Engineer: Which surface does this minibinder cover on its target, the RelE/ParE family toxin from a type II toxin-antitoxin system of Nitrospirillum amazonense?

The target sequence is MLNLYFLPVAQSEIEAARQWYDDQLPDLGTRFLIAVDGVLARIQENPQQFPVVRAVSRRAIINGFPYALYFKVSGGNVYVTGCVHMRRHPRRWRR

The 82-residue starting binder is NSASLDGISSDSVLIAIGFVKANDLLKQAKRRGAKPELIERYERLGDELLARLEERAAKSDDPRHKRAVARFREEFDKALAM

A model of the two together, with the target as the first chain:
């Protein structure tokens, strides 16, 4: 099983989404984290099931939520690089 | 007192954050006498998150991680008994 690391920007994006959902319903942000964890487990098990979307970055849709995780695999590790709402325009910066 | 996450490995941090929140919701719901179905909803949520934490702790070689999850089990059992 691959080791998992979060870049600081990904941590911030996940936390922002969690808080936003908690503001809608008290346990909704927690349900979001469960969904993120489920996708992370699939990434750690088989990252190649998720498509490359830019250079070496792959994208995994978070089940039940309009968010995607972005990640790279390097040196036997998974690096989570972002967590972005799918209806937002990509910035011209990296994801 | 964010020390409640001390020892938790990186692959368990999100579930640990979720558990702490679910357990807080459970305790708040019980203290205010919320409807039984809401209490049961938070109990099931806390149980699901704790089960995932315990499964990962069982696979971990890190005794700090195992102790942190054991503390979460104790806190959940107290909330259930409220």
């Amino acid at each position: 099983m691959l080791n998992l690391y979060f870049l600081p920007v990904a941590q911030s994006e996940i936390e922002a989404a969690r808080q936003w959902y908690d503001d809608q319903l008290p346990d909704l942000g927690t349900r979001f984290l469960i969904a993120v964890d489920g996708v992370l487990a699939r990434i750690q098990e088989n990252p190649q099931q998720f498509p490359v979307v830019r250079a070496v970055s792959r994208r995994a849709i978070i089940n039940g939520f309009p968010y995607a995780l972005y990640f790279k695999v390097s040196g036997g590790n998974v690096y989570v690089t972002g967590c972005v709402h799918m209806r937002r325009h990509p910035r011209r910066w990296r994801r | 007192n964010s020390a409640s996450l001390d020892g938790i490995s990186s692959d368990s941090v999100l579930i640990a954050i979720g558990f702490v929140k679910a357990n807080d919701l459970l305790k708040q719901a019980k203290r205010r006498g919320a409807k039984p179905e809401l209490i049961e909803r938070y109990e099931r949520l806390g149980d699901e998150l704790l089960a995932r934490l315990e499964e990962r702790a069982a696979k971990s070689d890190d005794p700090r991680h195992k102790r942190a999850v054991a503390r979460f089990r104790e806190e959940f059992d107290k909330a259930l008994a409220m």

Analyst: It covers a mostly helical surface that mixes nonpolar and charged side chains, along with a loop and part of a strand. All structures and outcomes here come from prediction, and none is measured.

Engineer: What happens with Leu45Ala, in the binder's second helix?

Analyst: It ranks far lower than the starting design, which remains the incumbent, the best so far and the basis for the next round. Leu45 rests against target Asp27 and Thr30, whereas alanine holds no steady contact and the binder adopts a different pose. A methyl group is probably too small to fill that space.

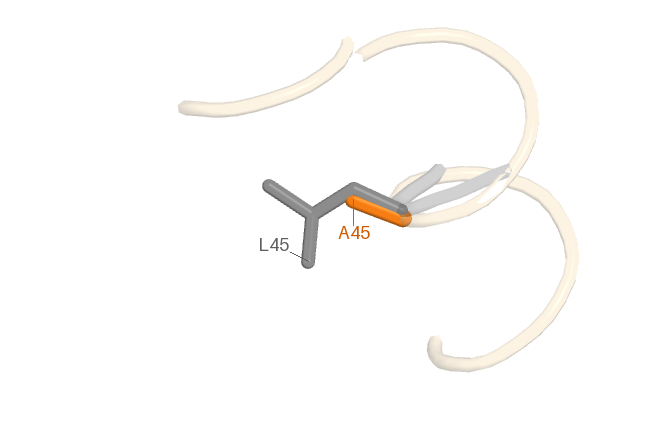
Binder replacement Leu45Ala, with the old side chain gray, the new one orange, and target residues blue in any close-up that includes them. In every panel, a dashed line is a polar contact in that particular model; the text counts only contacts that most of the models share.

Engineer: And Lys21Ile, in the first helix?

Analyst: That underperforms badly in silico. Lys21 grazes target Asp22, Pro26 and Thr30, and with isoleucine the binder cannot be placed reliably. A branched, nonpolar side chain may be a poor match for this largely polar patch.

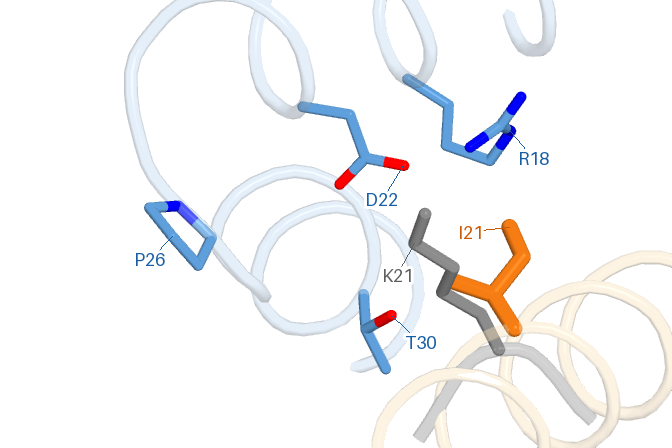
Binder Lys21Ile with target Arg18, Asp22, Pro26 and Thr30.

Engineer: How do Arg41His and Glu48Val fare together in the second helix?

Analyst: The pair ranks far worse. Arg41 forms a salt bridge with target Asp27, though it lies near the similarly charged target Arg31. Histidine offers Asp27 a hydrogen bond instead, while valine loses Glu48's light touch on target Ile34. This round cannot apportion the loss between them.

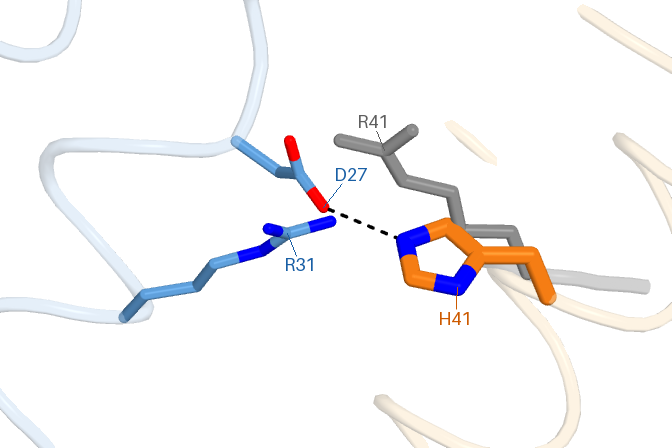
Binder Arg41His with target Asp27 and Arg31.

Engineer: What about Arg41Phe?

Analyst: It is computed to be strongly unfavorable, and no trustworthy pose emerges. Phenylalanine removes the positive charge near target Arg31, but it cannot form the salt bridge to target Asp27. The bridge seems to be worth more than any relief from repulsion.

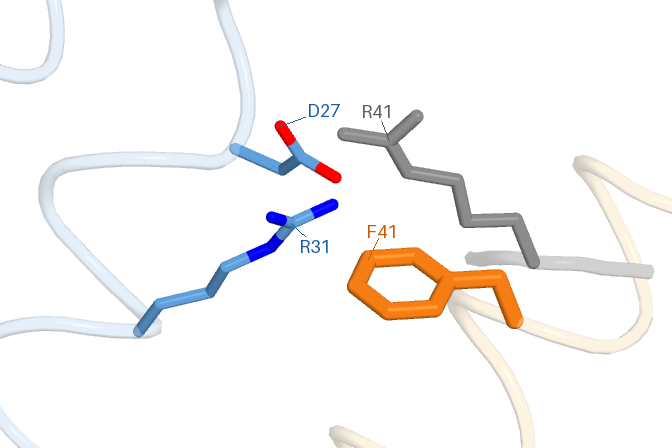
Binder Arg41Phe with target Asp27 and Arg31.

Engineer: Suppose each of those helices gets a replacement, Ile15Tyr and Leu45Arg?

Analyst: The design falls far below the incumbent in rank. Ile15 lies against target Ile34 and Asp37, and Leu45 against target Asp27 and Thr30. The pose changes, and neither new side chain keeps a steady contact. The bulky ring, the added charge or both could be responsible.

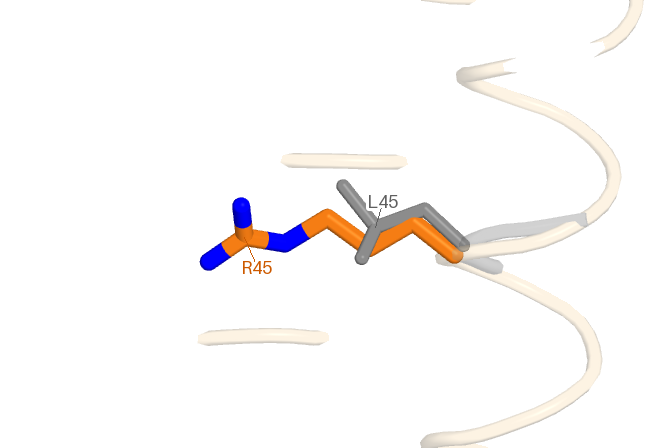
Close-up of binder replacement Leu45Arg.

Engineer: What comes of Asp11Trp, in the loop before the first helix, with Lys21Glu?

Analyst: They underperform by a wide margin in silico. Asp11 brushes target Leu4, Asp37 and Gln44, and Lys21 brushes the patch around target Asp22, but the variant has no dependable placement. Glutamate may repel Asp22 and tryptophan may crowd the interface, although neither effect is isolated.

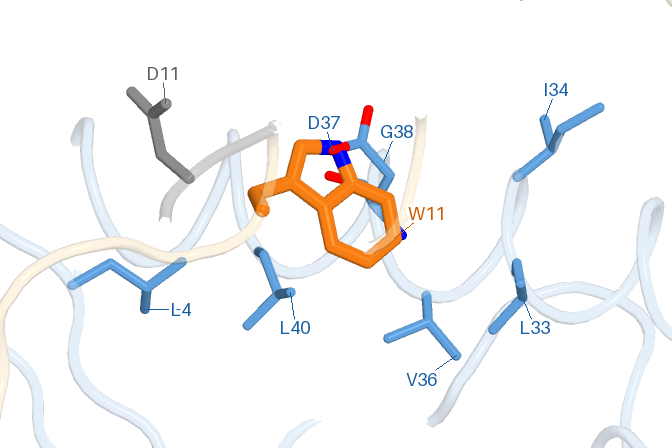
Binder Asp11Trp overlaid on the earlier pose, with target residues including Leu4, Asp37 and Leu40.

Engineer: How does Arg56Leu do, farther along the second helix?

Analyst: It ranks much lower. Arg56 makes a salt bridge with target Asp37, while leucine finds no lasting partner and the binder sits differently. Binder Arg52 also pairs with Asp37 in the incumbent, but apparently cannot hold the arrangement alone.

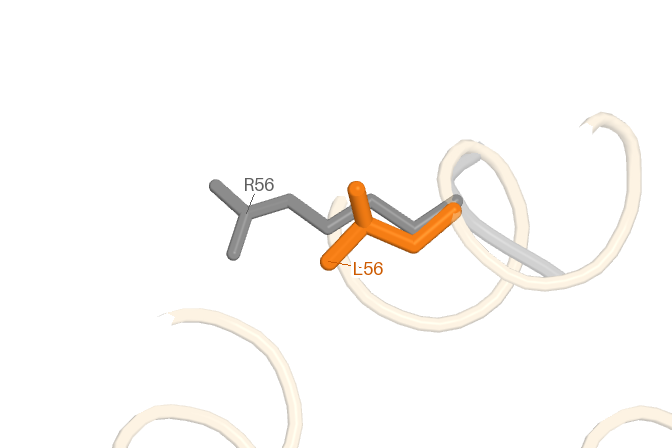
Close-up of binder replacement Arg56Leu.

Engineer: And Ile15Val, back in the first helix?

Analyst: The ranking is essentially unchanged, so Ile15 stays. Valine, one carbon smaller, still packs against target Asp37 but gives up target Ile34. That contact looks dispensable, perhaps because binder Leu49 also covers Ile34.

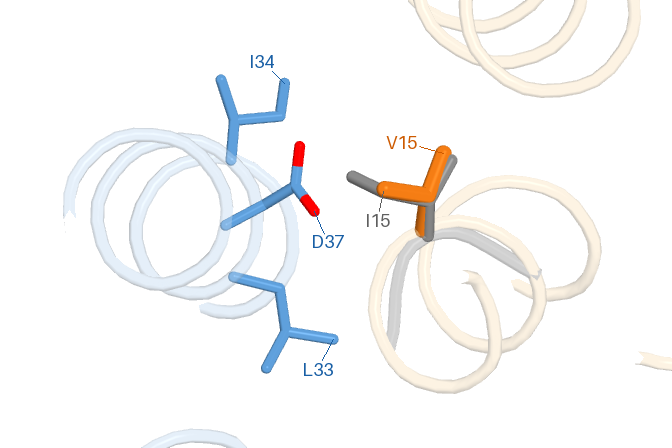
Binder Ile15Val with target Leu33, Ile34 and Asp37.

Engineer: What does Ile17Tyr do in the same helix?

Analyst: It is computed to be highly unfavorable. Ile17 makes a hydrophobic contact with target Leu33, and tyrosine leaves the binder's position uncertain. Its large ring and polar tip may not fit where the compact isoleucine does.

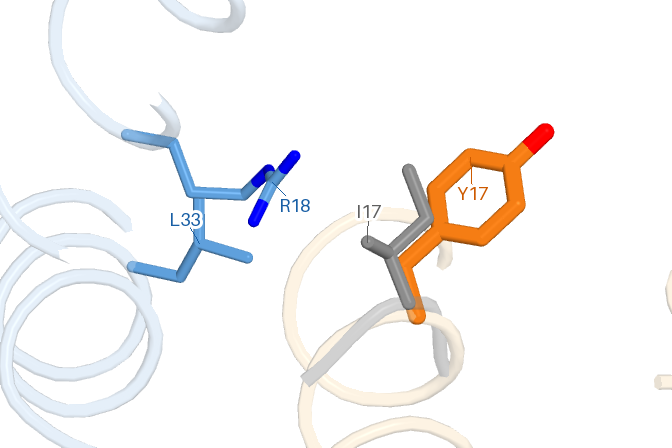
Binder Ile17Tyr with target Arg18 and Leu33.

Engineer: Where does Arg41Trp land?

Analyst: It ranks far worse, with no convincing pose. Like phenylalanine, tryptophan puts an uncharged ring in place of the arginine that pairs with target Asp27. Lost charge pairing would explain both results, and bulk may contribute.

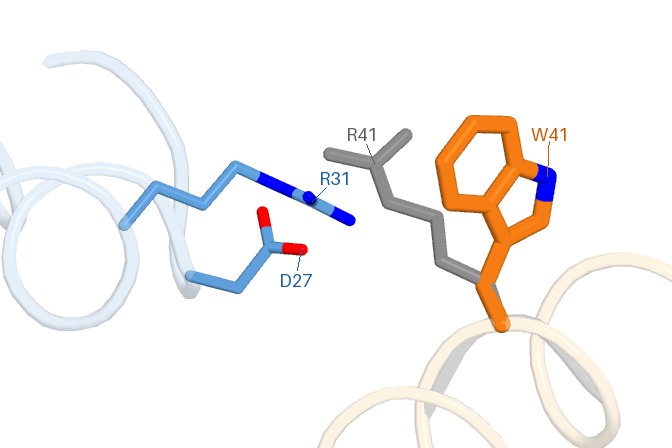
Binder Arg41Trp overlaid on the earlier pose, with target Asp27 and Arg31.

Engineer: What about the second-helix neighbors Asp47Thr and Glu48Arg?

Analyst: Together they underperform heavily in silico. Asp47 has no steady target contact and Glu48 only skims target Ile34, yet the variant cannot be positioned with confidence. The contacts do not explain so large a loss.

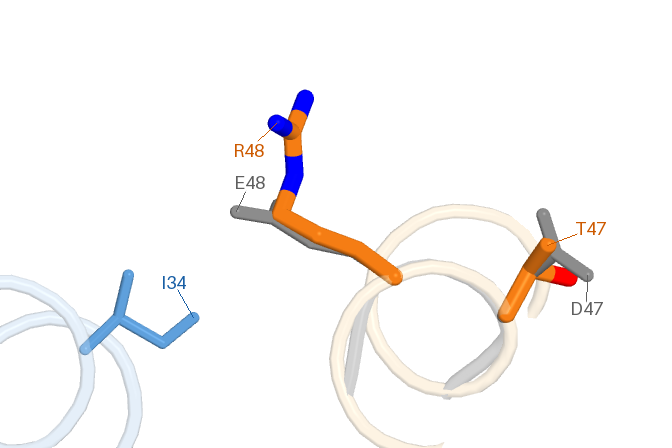
Binder Asp47Thr and Glu48Arg overlaid on the earlier pose, with target Ile34.

Engineer: And Arg52Tyr, a turn farther along?

Analyst: That ranks far lower. The incumbent's Arg52 forms a salt bridge with target Asp37, which neutral tyrosine cannot reproduce, and the modelled complex becomes unreliable. Taken with Arg56Leu, this suggests that Asp37 is best met by both arginines.

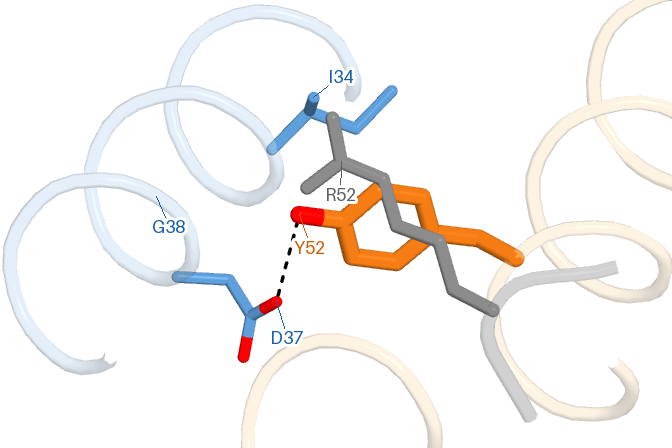
Binder Arg52Tyr with target Ile34, Asp37 and Gly38.

Engineer: How does the loop replacement Asp11Asn compare?

Analyst: It outperforms the starting design in silico and becomes the incumbent. Asparagine makes the same glancing contacts with target Leu4, Asp37 and Gln44, so the contacts alone do not account for the gain. Plausibly, it removes a negative charge near Asp37 while keeping nearly the same shape.

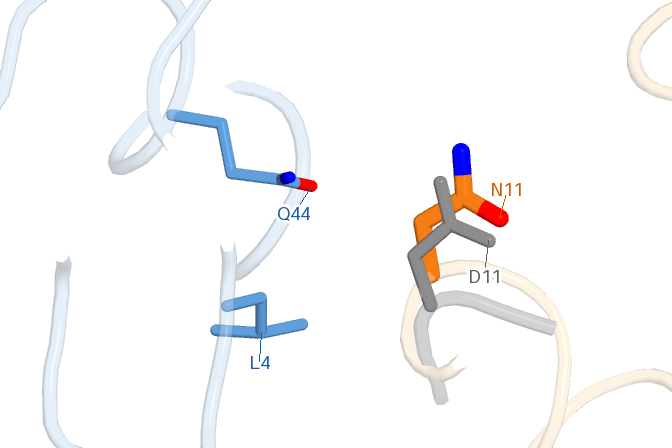
Binder Asp11Asn with target Leu4 and Gln44.

Engineer: With Asn11 in place, what does Arg41His do alone?

Analyst: It ranks worse, and Arg41 is retained. The salt bridge to target Asp27 again gives way to a hydrogen bond, probably a poorer interaction because histidine is shorter and mostly neutral. The drop is smaller than when Glu48Val accompanies it, which hints at a cost from that replacement, though the two rounds have different incumbents.

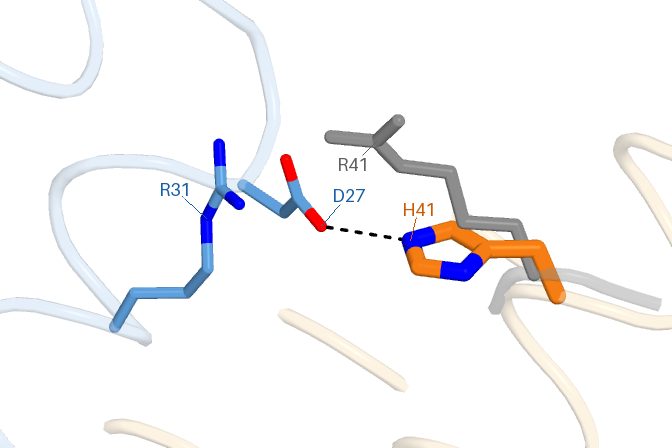
Binder Arg41His beside target Asp27 and Arg31.

Engineer: What happens with Leu14Pro, early in the first helix?

Analyst: It ranks about level with the incumbent and is not carried forward. Leu14 nestles against target Phe6, Leu33 and Val36. Proline keeps those and adds target Leu40, while binder Asn11 now packs against target Leu4 and Gln44 and hydrogen bonds to Gln44. Proline is often tolerated near the start of a helix, which may apply here, but the added contacts bring no clear advantage.

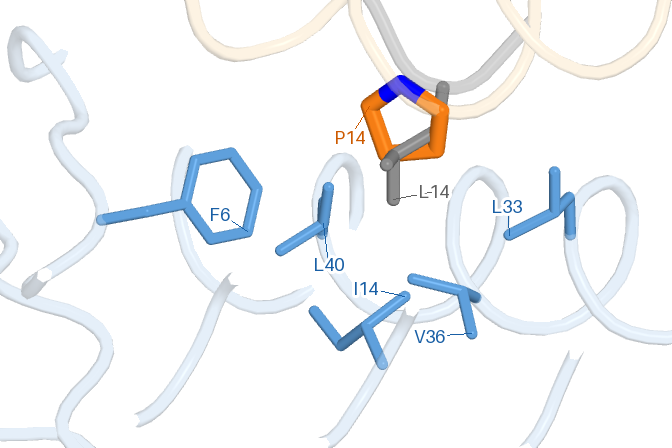
Binder Leu14Pro with target Phe6, Ile14, Leu33, Val36 and Leu40.

Engineer: And Ser10Gln in the loop, combined with Lys21Arg in the first helix?

Analyst: The pair ranks higher, and both join Asn11 in the incumbent. Ser10 hydrogen bonds to the backbone of target Leu4, whereas glutamine only grazes target Leu4 and Phe6. In place of lysine's faint contacts, Arg21 makes a salt bridge with target Asp22 and a hydrogen bond to the backbone of target Pro26. Arginine's ability to engage several partners makes it a plausible source of the gain, but neither replacement appears alone, so the credit stays with the pair.

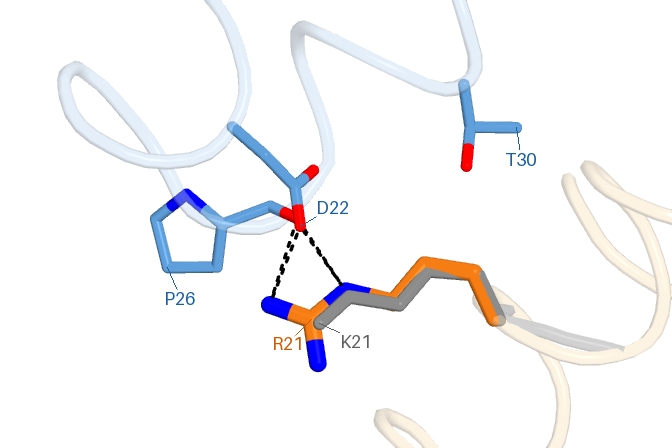
Binder Lys21Arg with target Asp22, Pro26 and Thr30.

Engineer: Which design comes out best overall?

Analyst: The one carrying Ser10Gln, Asp11Asn and Lys21Arg. It ranks better than the start, and its interface is predicted with confidence.

Its sequence is NSASLDGISQNSVLIAIGFVRANDLLKQAKRRGAKPELIERYERLGDELLARLEERAAKSDDPRHKRAVARFREEFDKALAM

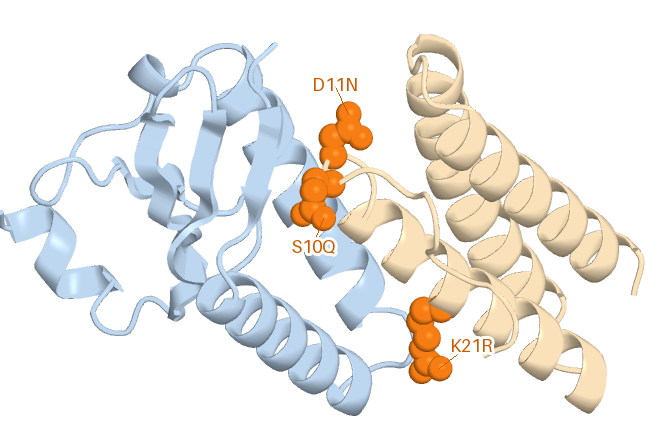
The whole final complex, with the target pale blue, the binder pale orange, and side chains that differ from the start as orange spheres.

Engineer: So what does this target want from a binder?

Analyst: The predictions favor aliphatic packing flanked by arginines that meet the target's aspartates. On the binder's first helix, Leu14 covers target Phe6 and Val36, Ile15 covers target Ile34 and Asp37, and Ile17 meets target Leu33. On the second, Leu45 lies against target Asp27 and Thr30. Proline at 14 and valine at 15 are tolerated. Binder Leu25, Tyr42 and Leu49 add packing, though no round probes them.

For charge pairing, the predictions favor binder Arg41 at target Asp27, and binder Arg52 and Arg56 at target Asp37. They also favor neutral asparagine over aspartate at binder position 11 and, in company with Gln10, an Arg21 that reaches target Asp22.

They argue against trading the binder's arginines at 41, 52 or 56 for rings or nonpolar side chains, shrinking Leu45 to alanine, enlarging Ile17 to tyrosine, or putting isoleucine at 21.